# Refining a Minibinder on a LytTR-Type Domain, One Variant at a Time

## The starting pose

The target is an HTH LytTR-type domain-containing protein from Lactobacillus. Domains of this family typically bind DNA.

Target sequence: MLVNQKIDPQAVDLSVTVNTPKIDKSSTTLQDNLSYFVNDQNLIGYQNGRQKVIALYDVISIHTQDKKVICETNQGNYRLKKRLYEIKSILPQRVFIQVSSSEIVNFSCIQEFALTRNGIYQIIFKNGHTTYSSRRYMQKIKKEFLS

The binder is a 68-residue minibinder.

Starting design: PPDISDLFEEIVDVLRRGRRRGRSLKDVFFEVFFLLFDFSDENDDDDFRVTLDDDSGTIFVELREFDP

Modelled complex:
Amino acid sequence: MLVNQKIDPQAVDLSVTVNTPKIDKSSTTLQDNLSYFVNDQNLIGYQNGRQKVIALYDVISIHTQDKKVICETNQGNYRLKKRLYEIKSILPQRVFIQVSSSEIVNFSCIQEFALTRNGIYQIIFKNGHTTYSSRRYMQKIKKEFLS
Amino acid sequence: PPDISDLFEEIVDVLRRGRRRGRSLKDVFFEVFFLLFDFSDENDDDDFRVTLDDDSGTIFVELREFDP
């Protein structure tokens, strides 16, 4: 894959364009990751007493567990020092959705949605993990995403 | 009563519009899910499932009466 820079004296802002012959997993992932990077949005996580800068494109979910806020990534889990509502306020709204009072998930990591017999919405991630949502939260997501 | 064939035609329309407008597969996937979400609210359907196969770029839809 080639990476090029164009200098345009008429440009108002820095921009990134992904040119692809077709929309597929690799082009969609690249576009989502570039959007997070160029917006300079990162989280600070803690694991084993060490601090790490977490790129938003690596985030699968952010959820509460045992009164702690946990950020799940493909490279492991990290504790965040902020409360869930504070994290929600700094995340890109069309990329991260709140699926319950205790969990925010990355849209790009979702593989499957299901409505089960008990009226529970099941969300299955590409890594095989499962979480749950409700009709009320799905209606909120619909308004934010399709408005 | 709302017709499942009408739902299927709306799904096909969403897929066609997404292709013409160059929308991301993720966005089309969620739009299809919310069509089924709305249909289940109106028709008291028990189960549905929407799966995105990233490798093929295919969206699978399953809608069934859940009767064990």
């Amino acid at each position: 894959m080639l990476v090029n820079q164009k200098i345009d004296p008429q440009a108002v802002d820095l921009s990134v364009t992904v040119n692809t012959p077709k929309i597929d997993k690799s082009s969609t992932t690249l576009q989502d990751n570039l959007s997070y990077f160029v917006n300079d949005q990162n989280l600070i996580g803690y694991q084993n007493g060490r601090q790490k800068v977490i790129a938003l494109y690596d985030v699968i979910s952010i959820h509460t567990q045992d009164k702690k806020v946990i950020c799940e990534t493909n490279q492991g889990n990290y504790r965040l020092k902020k409360r869930l509502y504070e994290i929600k306020s700094i995340l890109p709204q069309r990329v991260f959705i709140q699926v319950s009072s205790s969990e925010i998930v990355n849209f790009s990591c979702i593989q499957e949605f299901a409505l089960t017999r008990n009226g529970i919405y099941q969300i299955i991630f590409k890594n095989g993990h499962t979480t749950y949502s409700s009709r009320r939260y799905m209606q909120k997501i619909k308004k934010e995403f399709l408005s | 009563p709302p017709d499942i064939s009408d739902l299927f035609e709306e799904i096909v329309d969403v897929l066609r519009r997404g292709r013409r407008r160059g929308r991301s597969l993720k966005d089309v996937f969620f739009e299809v899910f919310f069509l089924l979400f709305d249909f289940s609210d109106e028709n008291d359907d028990d189960d549905f499932r929407v799966t995105l196969d990233d490798d093929s770029g295919t969206i699978f839809v399953e809608l069934r009466e859940f009767d064990p």

Nothing described here has been made or tested in a laboratory: every structure and every effect on binding is a computed prediction.

The starting design meets the target with two elements. The first is its helix 2, where Lys26, Phe29, Phe30, Phe33, Phe34 and Phe37 lie against a largely greasy surface that includes the target's Phe107, Phe113, Met138, Ile141 and Phe145. At the end of this helix, the binder's Asp38 pairs with the target's Lys142. The second element is strand 1, which runs beside a target strand: binder residues 48, 50 and 52 share backbone hydrogen bonds with target residues Leu115, Phe113 and Gln111. Between them, Arg49 and Thr51 reach the target's Glu112. In the loops, Asp41 pairs with Arg135, Asp47 bonds to the backbone of Arg117, Asp54 pairs with Lys126, and Phe66 rests on Arg117.

Each variant below is built on the baseline, meaning the best design so far, and is compared with it.

## Helix 2 and the strand beside it

The first variant carries K26M, F34W, V50I and F66W. Predicted annotation for K26M, F34W, V50I and F66W: affinity-enhancing. All four join the baseline. On helix 2, Met26 keeps Ser108 but loses Phe107, while Trp34 adds Met138 to the contacts Phe34 had with Ile141, Lys142 and Leu146. On the strand, Ile50 keeps its backbone bond and now also touches Phe113, perhaps because it is slightly larger than valine. Trp66 loses the hold on Arg117. The gain belongs to the group, not to any one substitution.

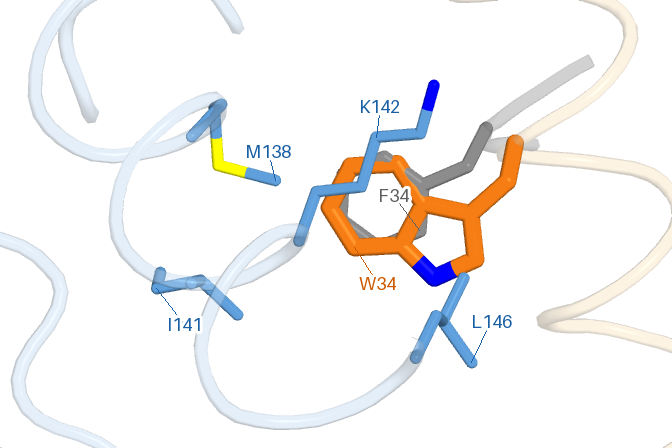
F34W beside the target's Met138, Ile141, Lys142 and Leu146, with the old side chain in gray, the new one in orange and the target's residues in blue. These views use one predicted model apiece and draw its polar contacts as dashes; the text goes by what most predictions agree on, which may be fewer bonds.

The next variant combines F29L, D38G, S40Y and D54N. With F29L, D38G, S40Y and D54N in place, predicted binding falls sharply, and the baseline stays as it is. In the baseline, Phe29 packs against Ile110 and Phe113, Asp38 pairs with Lys142, Asp54 pairs with Lys126, and Ser40 makes only slight contact. The model finds no reliable placement for the variant, so its new contacts cannot be read. One likely factor is charge: Gly38 and Asn54 both give up a negative side chain facing a target lysine.

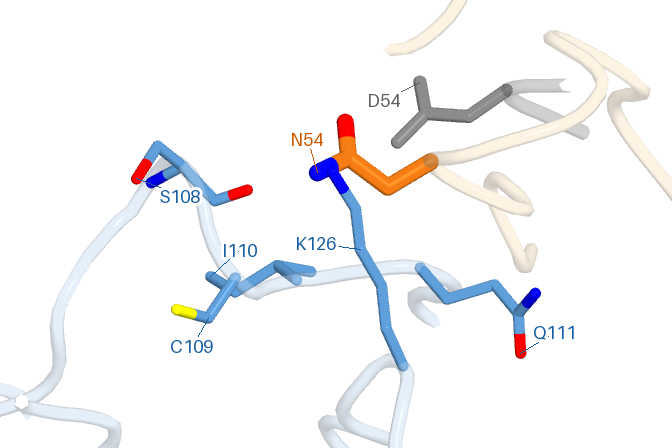
D54N, laid onto the earlier design's pose, near the target's Ser108, Cys109, Ile110, Gln111 and Lys126.

Now come S24P and F30M on the helical side, with F48M and L52V on the strand. Against the target, the S24P, F30M, F48M and L52V variant is predicted to perform better than the baseline, and it becomes the new one. Phe30 touches Phe107, Ile110 and Phe113; Met30 trades Ile110 for Ile97 and Phe145. Met48 keeps its backbone bond and packing with Leu115 but lets go of Tyr121. Val52 keeps its bond to Gln111 and adds packing there. Residue 24 has no steady contact either way. A flexible, greasy methionine plausibly suits the pocket at position 30, though the four changes are not separated.

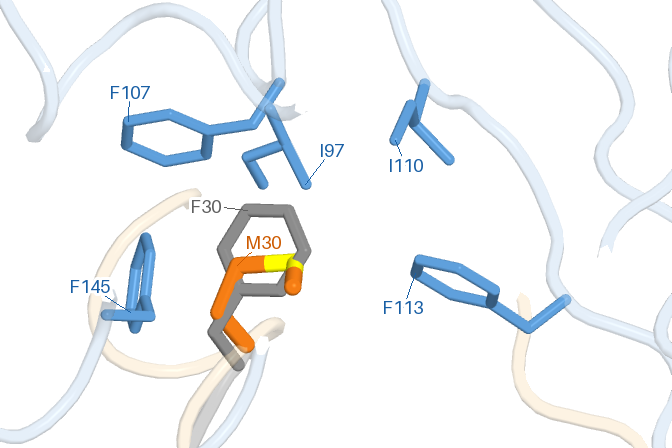
F30M beside the target's Ile97, Phe107, Ile110, Phe113 and Phe145.

The following variant makes M26Q, W34L, D47S and V52A. Predicted affinity annotation (M26Q, W34L, D47S, V52A): steep decline from the baseline, which is kept. Gln26 still lies on Phe107 and Ser108, and its side chain gains hydrogen bonds to the backbone of Phe107 and Ile110. Elsewhere contact thins: Leu34 loses Met138, Ala52 loses its packing on Gln111, and Ser47 loses Asp47's links to Arg117. Serine carries no charge to pair with that arginine, which may contribute. The added bonds at position 26 evidently do not make up for the rest.

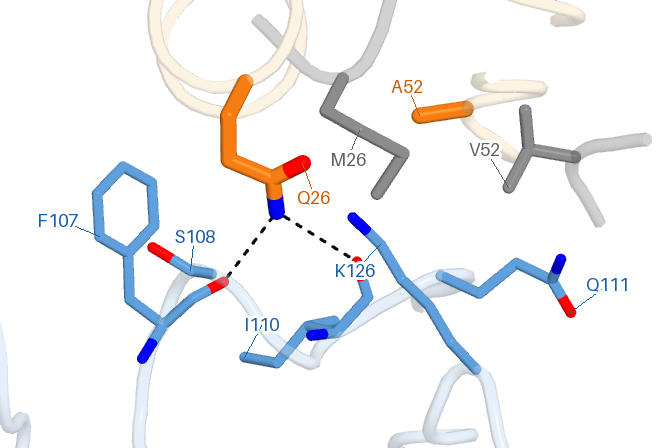
M26Q and V52A near the target's Phe107, Ser108, Ile110, Gln111 and Lys126.

Next, F29I, W34V, D41E and R49F are tried together. Predicted annotation for F29I, W34V, D41E and R49F: strongly affinity-reducing. None is carried forward. In the baseline, Phe29 covers Ile110 and Phe113, Trp34 spans Met138, Lys142, Phe145 and Leu146, and Arg49 pairs with Glu112. Asp41 sits only lightly by Arg135 and Gln139. The variant has no dependable pose to inspect, but Phe49 cannot offer the positive charge that Glu112 meets in Arg49, a plausible part of the loss.

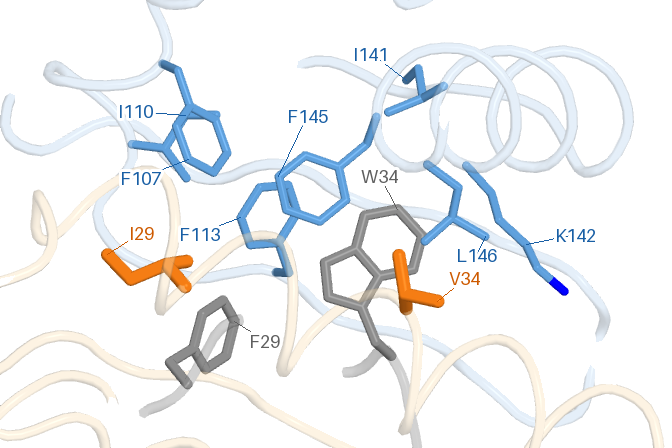
W34V and F29I near the target's Phe107, Ile110, Phe113, Ile141, Lys142, Phe145 and Leu146.

## The aromatic core of helix 2

This variant pairs R19K, on helix 1, with W34F, on helix 2. With R19K and W34F in place, predicted binding rises, and both enter the baseline. Residue 19 has no steady contact before or after. Phe34 keeps Lys142 and Phe145, picks up Ile141, and releases Met138 and Leu146. Position 34 stays aromatic, which may matter more than the number of residues it touches. The contacts alone do not show why the smaller ring scores higher here.

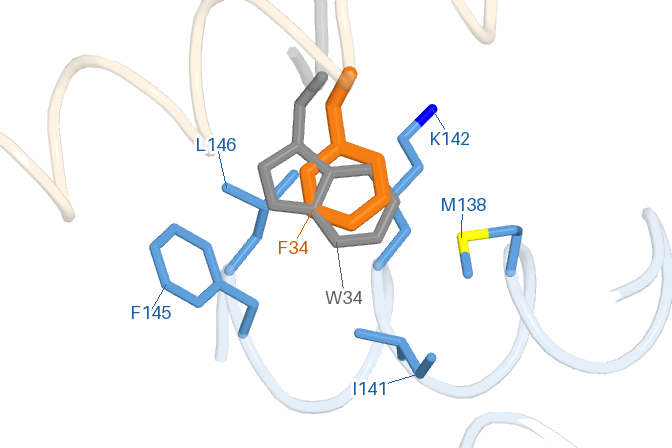
W34F beside the target's Met138, Ile141, Lys142, Phe145 and Leu146.

The next set is M26I, D46N, I50M and T51I. Against the target, the M26I, D46N, I50M and T51I variant is predicted to perform far worse than the baseline, so the baseline stands. There, Met26 packs on Phe107 and Ser108, Ile50 on Phe113, and Thr51 both packs on and hydrogen-bonds to Glu112, while Asp46 only grazes the target. With no trustworthy pose for the variant, the cause stays open. One candidate is Ile51, whose greasy side chain cannot hydrogen-bond to Glu112.

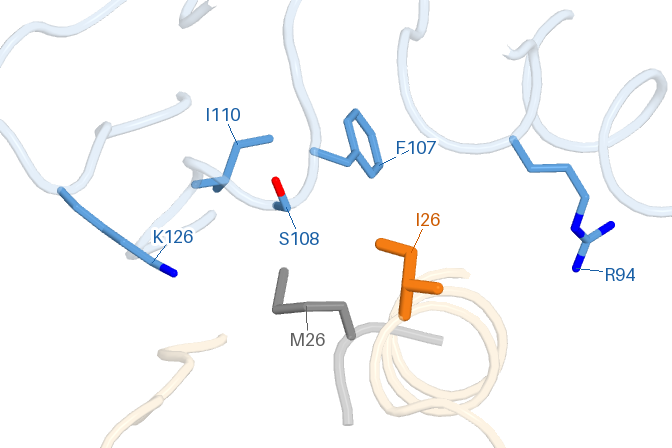
M26I near the target's Arg94, Phe107, Ser108, Ile110 and Lys126.

Two neighbouring positions on helix 2 change next: F33Y and F37A. Predicted affinity annotation (F33Y, F37A): large decline from the baseline, which does not change. Phe33 rests on Phe113, Leu115 and Met138. Phe37 is the broadest contact on the helix, touching Tyr121, Arg135, Met138, Gln139 and Lys142. The model offers no settled pose for the pair. Alanine is far too small to cover what Phe37 covers, so lost packing is a reasonable inference, although Tyr33 may share the blame.

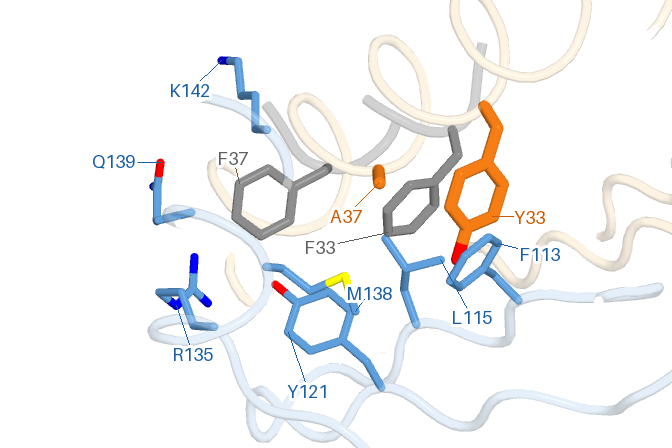
F37A and F33Y, laid onto the earlier design's pose, near the target's Phe113, Leu115, Tyr121, Arg135, Met138, Gln139 and Lys142.

## The loop between helix and strand

Here the substitutions are L35M, S40T, D47N and R64K. Predicted annotation for L35M, S40T, D47N and R64K: affinity-enhancing. All four are carried forward. Thr40 now packs on Leu115, where Ser40 had only slight contact, and its backbone bonds to Arg135. Threonine's extra methyl group may help with that packing. Asn47 gives up Asp47's links to Arg117, but nearby Asp45 settles on Arg117 and Asp46 forms backbone bonds with Leu115 and Thr116. Residues 35 and 64 make no steady contact in the new model.

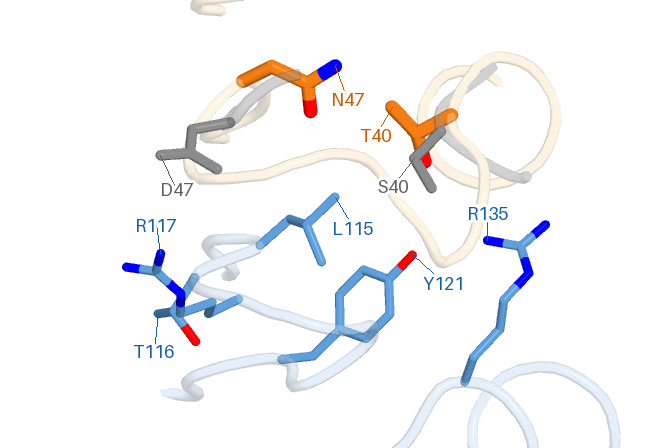
S40T and D47N near the target's Leu115, Thr116, Arg117, Tyr121 and Arg135.

The next variant brings F29I, F34W, T40S and D46E. With F29I, F34W, T40S and D46E in place, predicted binding drops steeply, and the baseline is retained. Its Phe29 packs on Ile110 and Phe113, its Phe34 on Ile141, Lys142 and Phe145, and its Thr40 on Leu115. Asp46 contributes backbone bonds. No clear pose emerges for the variant. Ile29 lacks the aromatic ring of Phe29, which may weaken the contact with Phe113, but the four changes cannot be told apart.

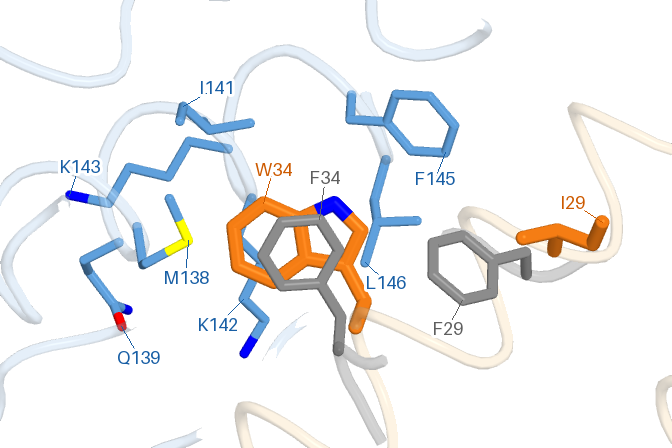
F34W and F29I, laid onto the earlier design's pose, near the target's Met138, Gln139, Ile141, Lys142, Lys143, Phe145 and Leu146.

P2L, D46V, M48F and K64R follow. Against the target, the P2L, D46V, M48F and K64R variant is predicted to perform on par with the baseline, which is left unchanged. Phe48 keeps every contact of Met48: the backbone bond to Leu115 and the packing on Leu115 and Tyr121. Val46 loses the backbone bonds of Asp46, while Asp41 regains its salt bridge with Arg135. Residues 2 and 64 touch nothing steadily. Losses and gains may roughly cancel.

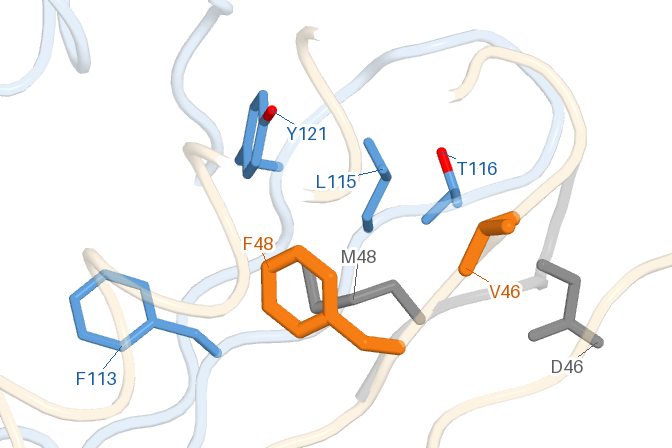
M48F and D46V near the target's Phe113, Leu115, Thr116 and Tyr121.

Now M26Y, F33M, E42Q and N47I are combined. Predicted affinity annotation (M26Y, F33M, E42Q, N47I): steep decline from the baseline, which remains in place. Tyr26 keeps Phe107 and Ser108 and adds hydrogen bonds to Lys126 and to the backbone of Ser108 and Ile110. Met33, however, loses Tyr121, and residue 42 loses its backbone pairing with Gly119. Ile47 still makes only slight contact. Losing an aromatic ring at position 33 is a plausible cost, and the extra polar bonds at position 26 do not offset the total.

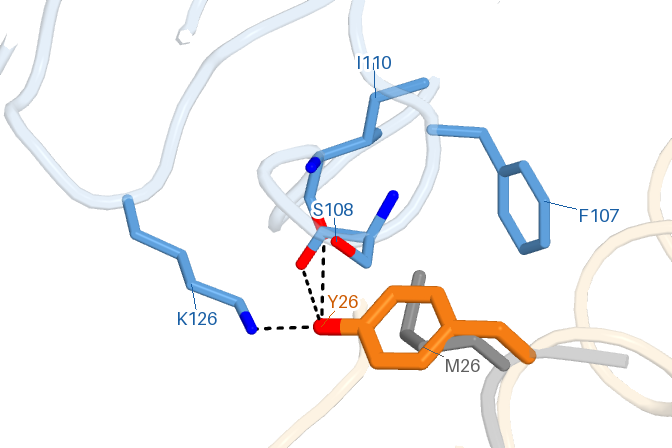
M26Y beside the target's Phe107, Ser108, Ile110 and Lys126.

## Position 48 and the strand edge

M48F returns, this time with D54E. Predicted annotation for M48F and D54E: affinity-reducing. The baseline is kept. Phe48 repeats the contacts of Met48, and Glu54 still packs on and pairs with Lys126, having the same charge as aspartate on a longer side chain. The contacts at the two changed positions therefore do not explain the drop.

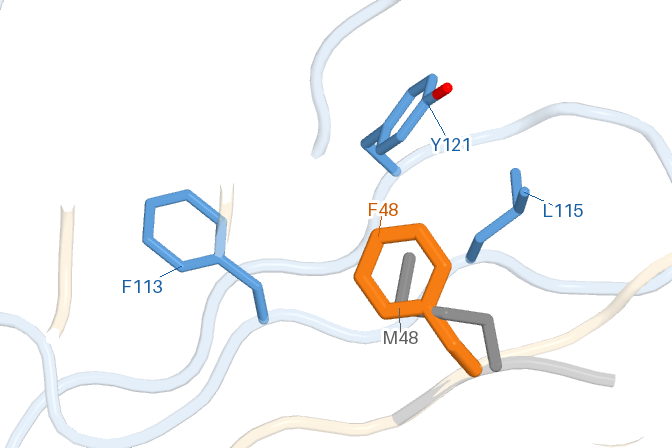
M48F beside the target's Phe113, Leu115 and Tyr121.

Another pair joins M48F to T51S. With M48F and T51S in place, predicted binding falls, and neither is adopted. Phe48 again matches Met48. Ser51 still packs on Glu112 but loses both the hydrogen bond to it and the packing on Gln111. Serine lacks threonine's methyl group, which may account for the thinner packing.

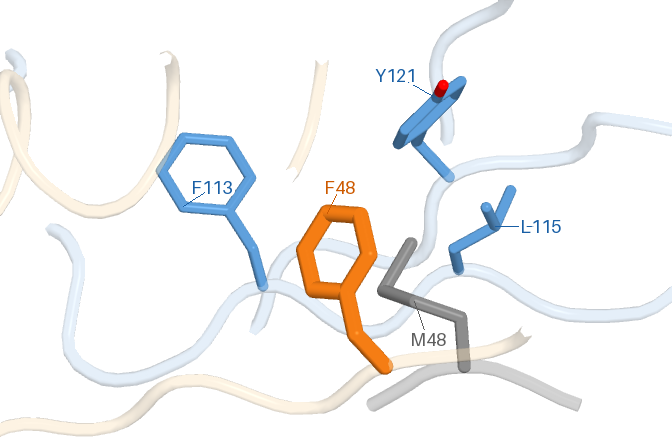
M48F, from the variant that also carries T51S, beside the target's Phe113, Leu115 and Tyr121.

## Helix and strand together

This variant changes both elements, with M26I, F37Y, E42K and V52F. Against the target, the M26I, F37Y, E42K and V52F variant is predicted to perform far worse than the baseline, which holds. In that baseline, Phe37 packs on five target residues, Glu42 pairs through its backbone with Gly119, and Val52 lies on Gln111. The variant's pose is too uncertain to interpret. Tyr37 adds a polar group to a mostly greasy contact, which may be unwelcome, but three other changes accompany it.

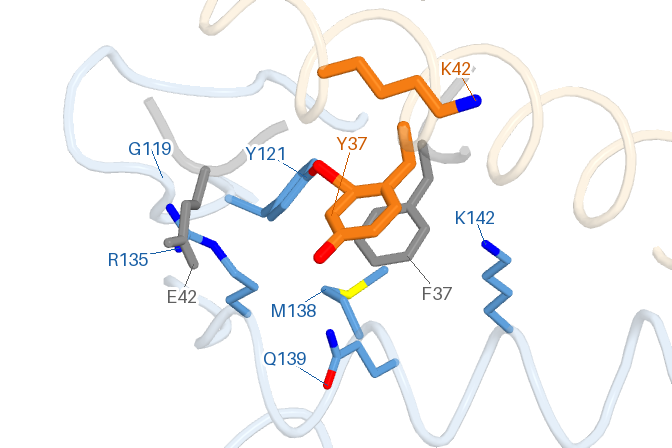
F37Y and E42K near the target's Gly119, Tyr121, Arg135, Met138, Gln139 and Lys142.

D45N and I50F come next. Predicted affinity annotation (D45N, I50F): large decline from the baseline, which is unaltered. Asp45 rests on Arg117, and Ile50 packs on Phe113 beside its backbone bond. Again no firm pose is available. Phe50 is bulkier than isoleucine and may not fit against Phe113, while Asn45 drops a negative charge near Arg117.

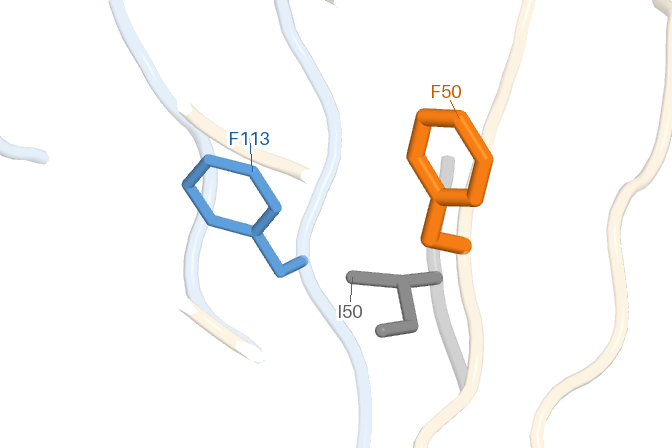
I50F beside the target's Phe113.

The next combination is D46N, M48F, V52A and D54N. Predicted annotation for D46N, M48F, V52A and D54N: affinity-reducing. The baseline stays. Asn46 loses the backbone bonds to Leu115 and Thr116, Ala52 loses its packing on Gln111, and Asn54 only brushes Lys126. Phe48 once more keeps the contacts of Met48. Neutral asparagine cannot form the salt bridge that Asp54 makes, a likely contributor.

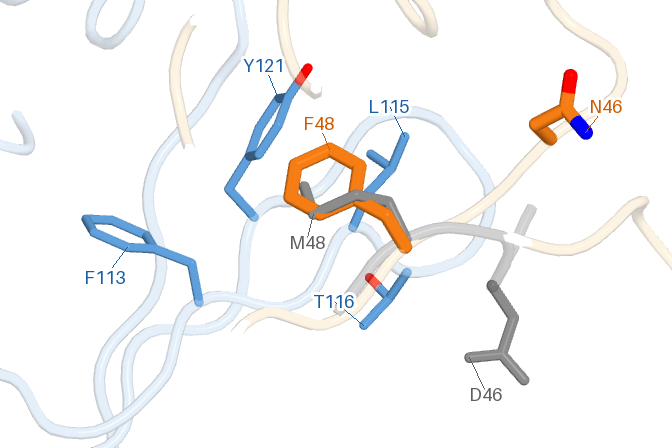
M48F and D46N near the target's Phe113, Leu115, Thr116 and Tyr121.

D27Y, F34Q, D38Y and T51L are then tested as a set. With D27Y, F34Q, D38Y and T51L in place, predicted binding falls sharply, and the baseline is not replaced. Its Phe34 covers Ile141, Lys142 and Phe145, its Asp38 pairs with Lys142, and its Thr51 bonds to Glu112; Asp27 has only slight contact. No reliable pose shows what replaces these. Polar Gln34 is a poor match for a greasy patch, which may be one cause among several.

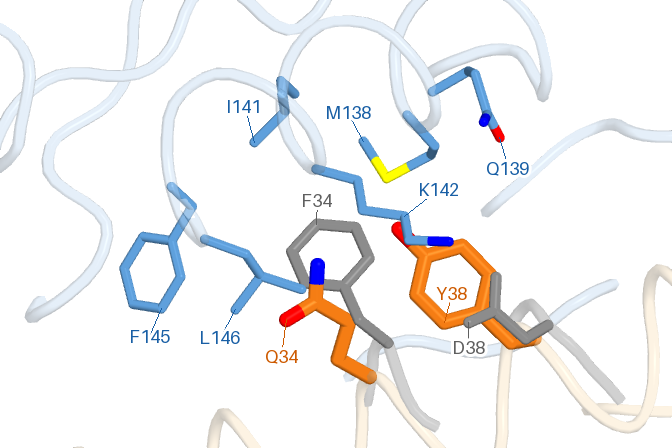
F34Q and D38Y, laid onto the earlier design's pose, near the target's Met138, Gln139, Ile141, Lys142, Phe145 and Leu146.

## The best design

The best design overall is the variant that introduced L35M, S40T, D47N and R64K, together with the changes it inherited. It is predicted to bind far better than the starting design, and its modelled interface is confident.

Final sequence: PPDISDLFEEIVDVLRRGKRRGRPLMDVFMEVFFMLFDFTDENDDDNMRITVDDDSGTIFVELKEWDP

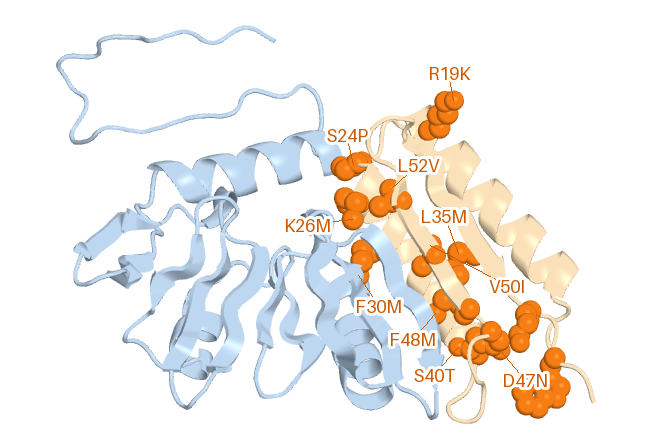
The whole final complex, with the target in pale blue, the binder in pale orange and the side chains that differ from the start as orange spheres.

## What this target wants from a binder

The predictions favor a greasy helix face. Phenylalanine is the safest choice at binder positions 29, 33 and 37: every replacement tried there sits in a variant predicted to be far worse, though always alongside other changes. Position 34 favors an aromatic side chain. Both Phe and Trp appear in improved designs, but Trp also appears in a failed group, and Leu, Val and Gln appear only in variants with large predicted losses. Methionine is favored at 26 and 30, against the target's Phe107.

On the strand, the predictions favor medium-sized side chains: Ile at 50 and Val at 52, with Ala and Phe at 52 and Met and Phe at 50 all appearing in weaker variants. Met48 looks modestly preferable to Phe48, whose variants range from level to worse. Thr51 is worth keeping for Glu112, as is Arg49 for its opposite charge.

Acidic residues suit the target's basic spots: Asp38 for Lys142 and Asp54 for Lys126. Position 47 tolerates Asn in an improved group, so its charge seems less essential. Thr40 appears useful near Leu115. The main things to avoid are shrinking the aromatic core, placing polar groups in it, and removing the charges that face Lys142, Lys126 and Glu112. Because most substitutions were tested in groups, these are tendencies to test singly, not settled rules.